Interviewer: A phenylalanine on one helix sits at the centre of this site, on an ACT domain-containing protein from Desulfobacterales. The binder is a nanobody, numbered sequentially along its chain.

The target is: MNSTFFRGAWPYAVLDPGEKLPLWAGPAVLLSVTRTQAETTVVCQEENVPAGITCNRSWRCLRVGGVLDFSQTGILSSLTAPLAEEGIPVYVLSTFSTDLILIKEKDLFLAMLALTRSGNRVFSENGQEWLP

The starting design is: QVQLVESGGGLVQAGDSLRLSCAASGRTSSVYRMGWFRQAPGKERERVASIVVSNGVTDYADSVKGRFTISRDNAKRTLYLQMNTLKPEDTAVYYCAALDRDIDMYWGQGTQVTVSS

Co-folded model of the target and the binder:
């Protein structure tokens, strides 16, 4: 399973519930909008987020490789469990065909060790494989 | 491509200090974070310290906090690890690492540090 990082950084920005989706959120190679009664959360390219918006910055996005079948089990946990064992916080976004795992930039060295040690193959944004 | 060469390892006594160096060469302008890792025999490699190249923000493992200091000379493109109050449990091969903007990761070949009682 070949997992690959997206180029760039991906903040978690928070907006009031019911707020219109802002034009600054797109266009992007990744746009995620999650709305609850309590909030609207936007994940988009960090350079798109205006000054003054509450956000948690410096996340890098790892795309889980391959096309996931809804009947498959354990694929996401095979990536997130080694990270959790090392105390690395993650956020997860799921699409129809894959999962996206957000990892803080400061944790990427440790994440590399954890993921490769557990047998996962991870590739940089240039397509170079992480090797211990 | 980035090449990293560590130096400064050796055999010392508990309580001594030692300074490791890592010379970076090649396409270093894209490197945004550097760090030191170590691996003791029979153990997994562990993070020691890291530094953000542009602003100097550092991060340390709890086991070395207060004793080790990471720093970088931008002009010389050299990363340092000042290790004070060394303990036998600090014995390991120490590796320099660099992370670039495309999340390519580069490692040196390591330098041995041995701390005897």
């Amino acid at each position: 399973m070949n997992s690959t990082f997206f180029r760039g950084a991906w903040p978690y920005a928070v907006l009031d519930p019911g707020e219109k989706l802002p034009l600054w959120a797109g266009p992007a190679v990744l746009l995620s909008v999650t709305r609850t009664q309590a909030e609207t959360t936007v994940v988009c390219q960090e350079e798109n987020v205006p000054a003054g918006i509450t956000c948690n910055r410096s996340w890098r996005c790892l795309r889980v490789g391959g096309v996931l079948d809804f009947s498959q089990t354990g694929i996401l946990s095979s990536l997130t469990a080694p990270l959790a064992e090392e105390g690395i916080p993650v956020y997860v976004l799921s699409t129809f065909s894959t999962d996206l795992i957000l990892i803080k930039e400061k944790d990427l060295f440790l994440a590399m060790l954890a993921l490769t040690r557990s047998g996962n193959r991870v590739f940089s944004e240039n397509g170079q494989e992480w090797l211990p | 491509q980035v090449q990293l060469v560590e130096s400064g390892g050796g055999l010392v006594q508990a309580g001594d200090s030692l300074r490791l160096s890592c010379a970076a060469s090649g396409r270093t302008s894209s490197v945004y974070r550097m760090g030191w890792f170590r691996q003791a025999p029979g153990k997994e490699r562990e993070r020691v310290a890291s530094i953000v190249v542009s602003n100097g923000v550092t991060d340390y493992a709890d086991s070395v906090k207060g004793r080790f200091t990471i720093s970088r000379d931008n002009a010389k493109r050299t990363l340092y690890l000042q290790m004070n109050t060394l303990k036998p449990e600090d014995t390991a091969v120490y590796y320099c690492a660099a992370l670039d903007r495309d999340i390519d990761m580069y490692w040196g070949q390591g330098t041995q540090v041995t701390v005897s009682s």

How do they meet?

Designer: Every structure and outcome here is a model's prediction, not a measurement. That target residue is Phe109, and the binder surrounds it with CDR1, CDR3 and framework side chains. CDR3 also reaches the target's Phe5, Trp130 and nearby polar loops.

Interviewer: The first trial is M105H, in CDR3. What happens?

Designer: The binder's Met105 rests against the target's Phe109, Met112 and Trp130. The swap ranks far worse, with no reliable binding pose. In these surroundings, a rigid, polar ring may be a poor substitute for a flexible, greasy chain.

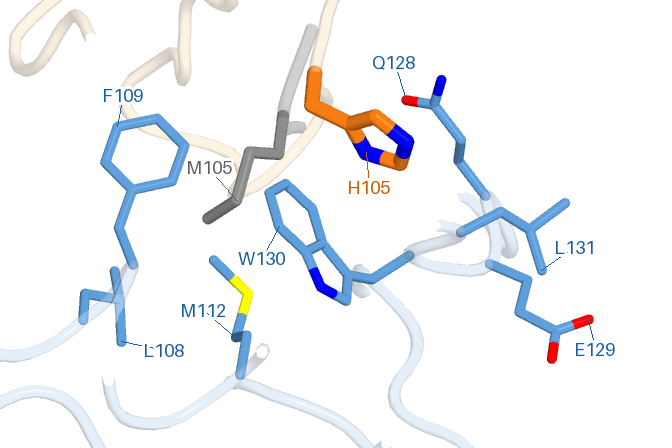
M105H beside the target's Phe109, Met112 and Trp130, with the old side chain gray, the new one orange and target residues blue. In every panel, a dashed line is a polar contact in that particular model; the text goes by what most predictions agree on, which may be fewer bonds.

Interviewer: What about R33W with D102N?

Designer: Arg33, in CDR1, lies against the target's Lys106 and Phe109. Asp102, in CDR3, forms a salt bridge with target Arg7 and a hydrogen bond with Asn126, close to the like-charged Glu125. Together the swaps rank far worse, and the model cannot place the binder with confidence. Added bulk or lost charge could be responsible.

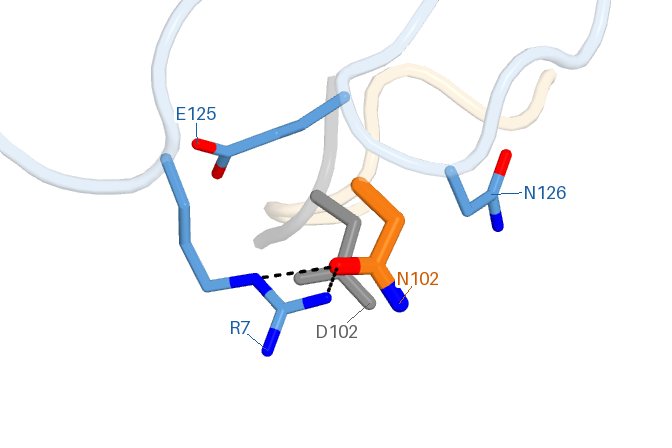
D102N with the target's Arg7, Glu125 and Asn126.

Interviewer: And D102N alone?

Designer: This removes the charge facing the target's Arg7 while keeping the shape. It ranks worse. Asn102 still touches target Asn126, but the salt bridge and hydrogen bond disappear, as does the binder's Arg45 backbone bond to target Arg117. Attraction to Arg7 seems to outweigh repulsion from Glu125. The milder drop suggests that R33W added harm in the previous trial.

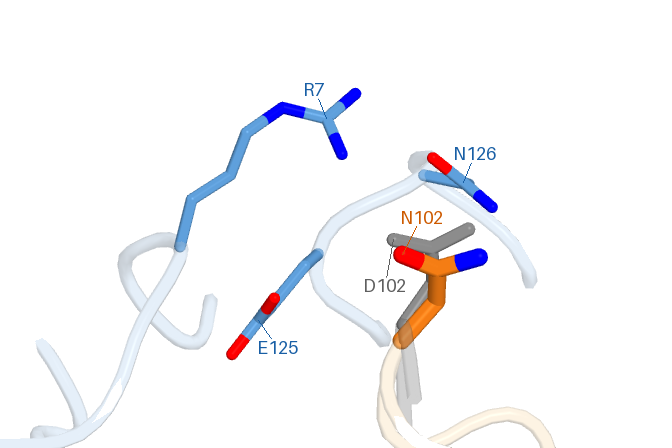
D102N near the target's Arg7, Glu125 and Asn126.

Interviewer: How does I103H fare?

Designer: Ile103, in CDR3, nestles among the target's Phe5, Arg60, Leu108 and Trp130, with a backbone hydrogen bond to Trp130. Histidine ranks far worse and leaves the pose uncertain. This largely hydrophobic pocket probably disfavors a polar ring.

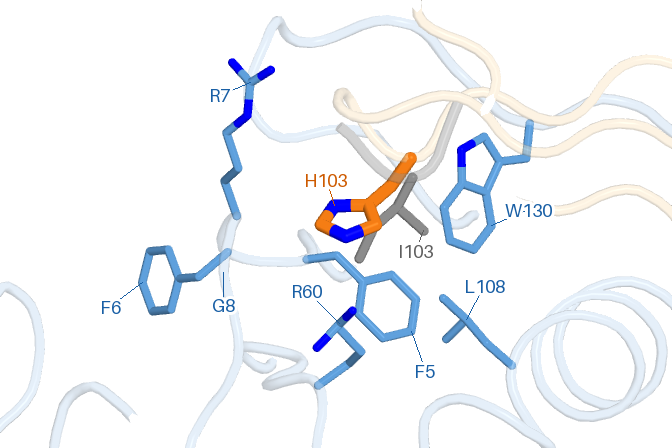
I103H among the target's Phe5, Arg60, Leu108 and Trp130.

Interviewer: Suppose D102Q comes with I103M?

Designer: These replace the acid paired with target Arg7 and the isoleucine in that pocket. The result ranks worse, without a dependable pose. Glutamine has no charge and methionine lacks isoleucine's branched shape, so either could contribute.

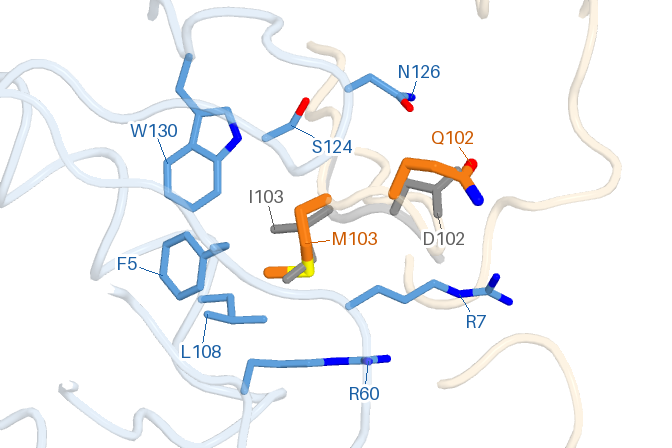
I103M and D102Q with the target's Phe5, Arg7, Leu108, Asn126 and Trp130.

Interviewer: What does I103R do?

Designer: It puts a long, positive side chain where isoleucine meets the target's Phe5, Leu108 and Arg60. It ranks far worse, and no trustworthy pose emerges. Burying a charge beside another arginine is likely costly.

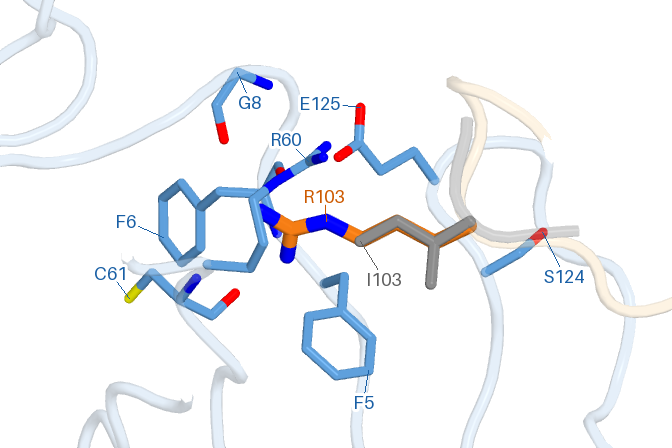
I103R laid onto the earlier design's pose, near the target's Phe5, Arg60 and Glu125.

Interviewer: Over in CDR1, what about Y32F?

Designer: Tyr32 leans on the target's Glu105, and the swap removes only its hydroxyl. This ranks better and becomes the best design so far. Phe32 makes the same contact, so the hydroxyl appears dispensable, though the contacts don't explain the gain.

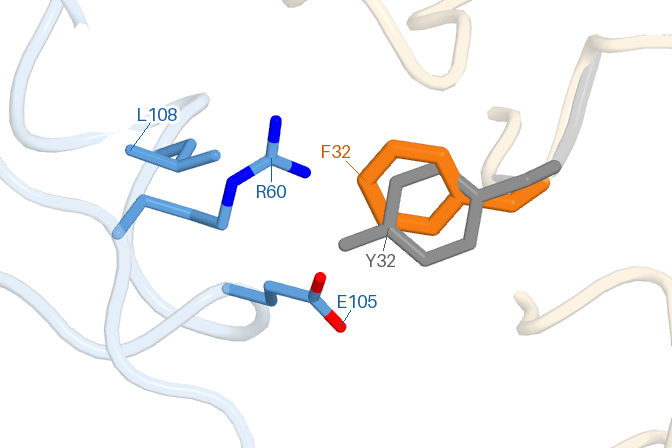
Y32F beside the target's Arg60, Glu105 and Leu108.

Interviewer: With Phe32 carried forward, how about R101G and I103T?

Designer: Arg101, in CDR3, hydrogen-bonds through its backbone to target Arg60, while Ile103 fills the pocket. The pair ranks worse than the best design so far. Gly101 keeps the backbone bond. Thr103 keeps its own to target Trp130 and still touches Phe5, but loses the packing on Arg60, Leu108 and Trp130. The binder's Phe32 and Asp102 gain some packing elsewhere. An underfilled pocket is plausible, although glycine might also loosen the loop.

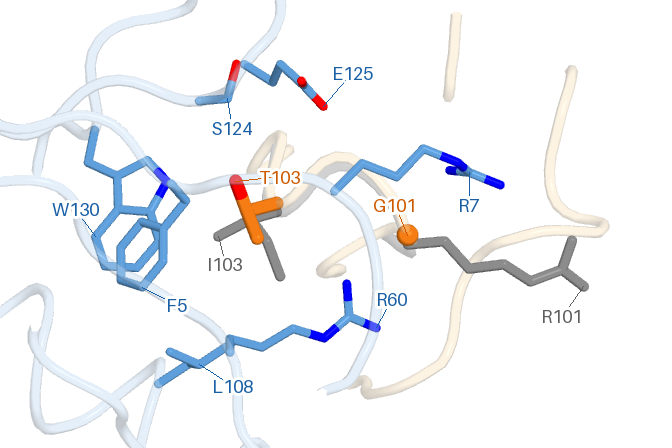
I103T and R101G with the target's Phe5, Arg60, Leu108 and Trp130.

Interviewer: What if M105H is made on the Phe32 design?

Designer: Here Met105 touches the target's Phe109, Met112 and Trp130, and its backbone bonds to Gln128. The swap ranks far worse, again with no settled pose. Phe32 alone apparently cannot offset the loss of methionine's packing.

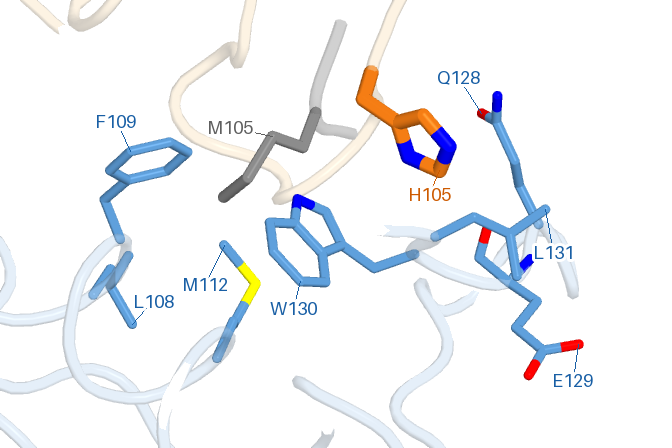
M105H near the target's Phe109, Met112, Gln128 and Trp130.

Interviewer: And F32H?

Designer: Phe32 sits against the target's Glu105. Histidine ranks about the same, so Phe32 stays. His32 hydrogen-bonds to Glu105, and the binder's Arg33 gains a salt bridge to it. Meanwhile framework contacts shift, and the binder's Arg45 loses its bond to target Arg117 and Ser50 its contact with Phe109. The gains and losses may cancel.

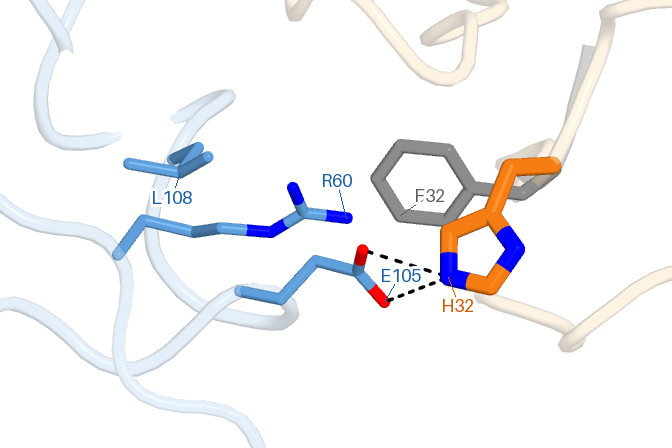
F32H with the target's Arg60, Glu105 and Leu108.

Interviewer: What comes of R101Y with D104Q, both in CDR3?

Designer: Arg101 has that backbone bond to target Arg60. Asp104 hydrogen-bonds to the target's Ser124 and Asn126 and lies against Gln128. The combination ranks far worse. Tyr101 only grazes target Arg7, Gly8 and Arg60, without the bond. Gln104 bonds to target Asn126 and Gln128 but not Ser124, and the binder's Asp102 lets go of Asn126. The polar network seems disturbed, though neither swap can be singled out.

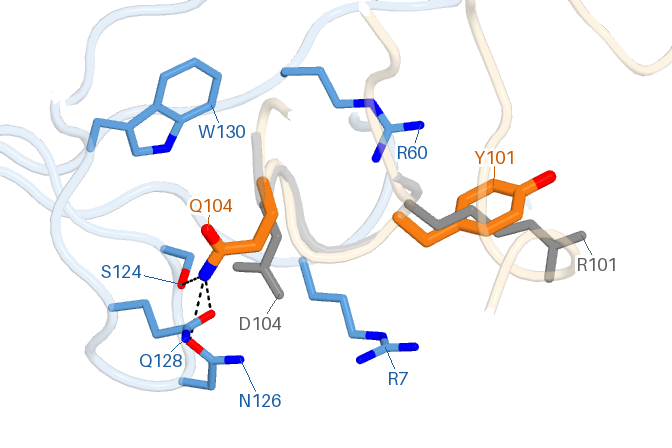
D104Q and R101Y near the target's Arg60, Ser124, Asn126 and Gln128.

Interviewer: How about F32V with S50L?

Designer: Phe32 contacts target Glu105, and Ser50, in CDR2, contacts Phe109. The ranking is essentially level, and neither swap is kept. Val32 hardly reaches Glu105, while Leu50 maintains the Phe109 contact. The binder's Arg33 moves its packing from Phe109 to Glu105, and its Arg45 and Trp107 lose hydrogen bonds. Either both positions are tolerant or the swaps offset each other.

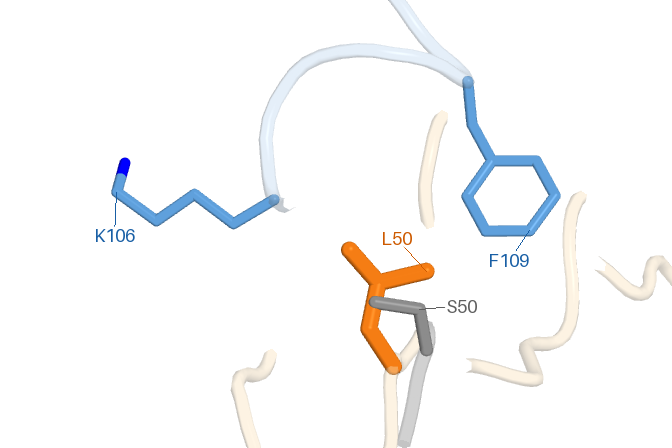
S50L beside the target's Lys106 and Phe109.

Interviewer: What happens with A97V and Y106D?

Designer: Both are in CDR3. Ala97 sits against target Phe109, while the binder's Tyr106 merely brushes target Gln128. This ranks far worse, and the binder's placement becomes uncertain. Valine may crowd Phe109, or aspartate may unsettle the loop.

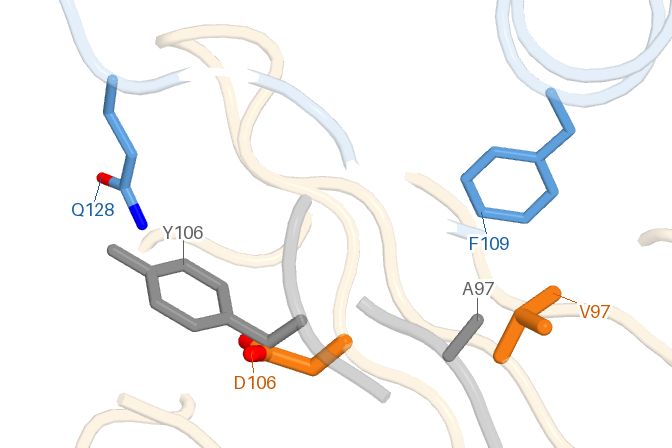
A97V and Y106D with the target's Phe109 and Gln128.

Interviewer: And R33Q together with M105H?

Designer: Arg33 lies along the target's Lys106 and Phe109, and Met105 against Phe109, Met112 and Trp130. This pair ranks better, and both swaps enter the best design so far. Gln33 keeps the Phe109 contact and hydrogen-bonds to the backbone of target Glu105. His105 leaves Phe109 and Met112, packs against target Gln128 and Trp130, and adds a hydrogen bond to Gln128. The binder's Phe32 gains target Arg60 and Leu108, and its Phe37 gains Trp130. Its Arg101 and Ile103 lose their backbone bonds, and Ile103 its Arg60 contact.

Removing a positive charge beside target Lys106 may allow a shift that suits histidine. But R33Q has not been tested alone, so the credit belongs to the pair.

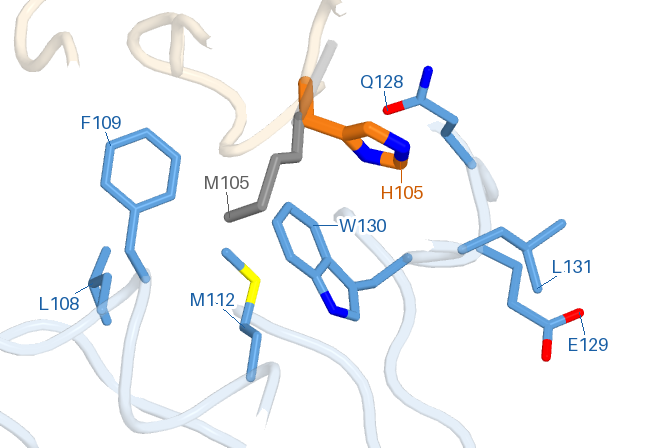
M105H among the target's Phe109, Met112, Gln128 and Trp130.

Interviewer: What about V53I, in CDR2?

Designer: Val53 has no lasting contact with the target. The ranking is much the same, so valine stays. Ile53 makes no steady contact either, which probably explains it.

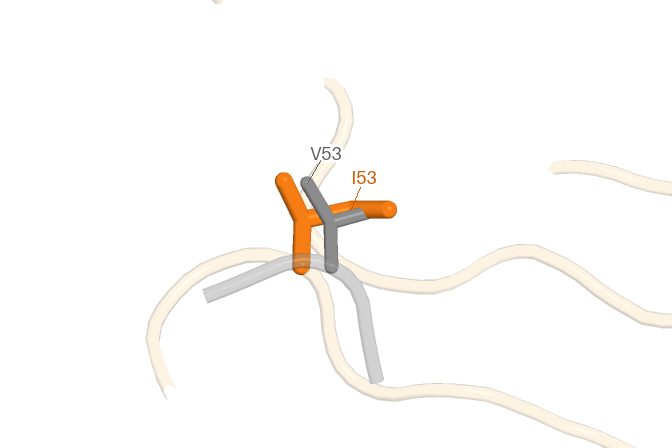
V53I, with no target residue close enough to be drawn.

Interviewer: Which design is best overall?

Designer: The one carrying Y32F, R33Q and M105H. It ranks far better than the start, with a confidently predicted interface.

Its sequence is: QVQLVESGGGLVQAGDSLRLSCAASGRTSSVFQMGWFRQAPGKERERVASIVVSNGVTDYADSVKGRFTISRDNAKRTLYLQMNTLKPEDTAVYYCAALDRDIDHYWGQGTQVTVSS

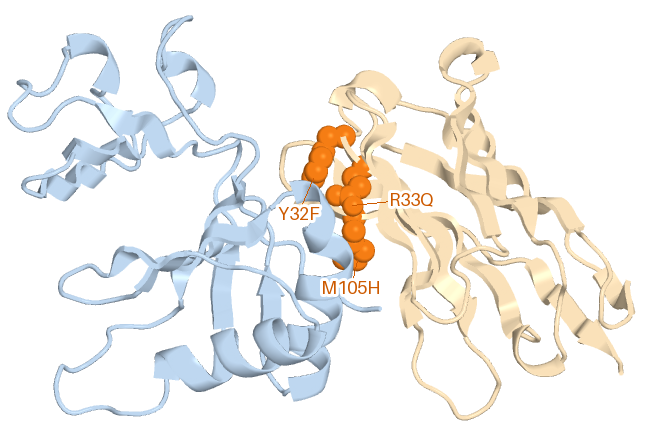
The whole final complex, with the target pale blue, the binder pale orange and side chains that differ from the start as orange spheres.

Interviewer: So what does this target want from a binder?

Designer: The predictions favor close packing around the target's Phe109, supplied by the binder's Phe37, Ser50, Leu99 and a small Ala97. They favor isoleucine at binder position 103, against target Phe5 and Leu108; every variant there ranks lower, especially with histidine or arginine. At the polar edge they favor Asp102 pairing with target Arg7, and probably Asp104 bonding to Ser124 and Asn126. The binder's Glu44 and Arg45 hold target Arg117 throughout the final interface, though neither is varied.

In the binder, position 32 does better with phenylalanine than tyrosine and tolerates histidine. His105 is favored alongside Gln33, but not with Arg33. Avoid neutralizing Asp102 or putting polar groups at 103, and be wary of extra bulk at 33 and 97. Above all, judge a swap in context, since the same histidine can rank far worse alone and better with a partner.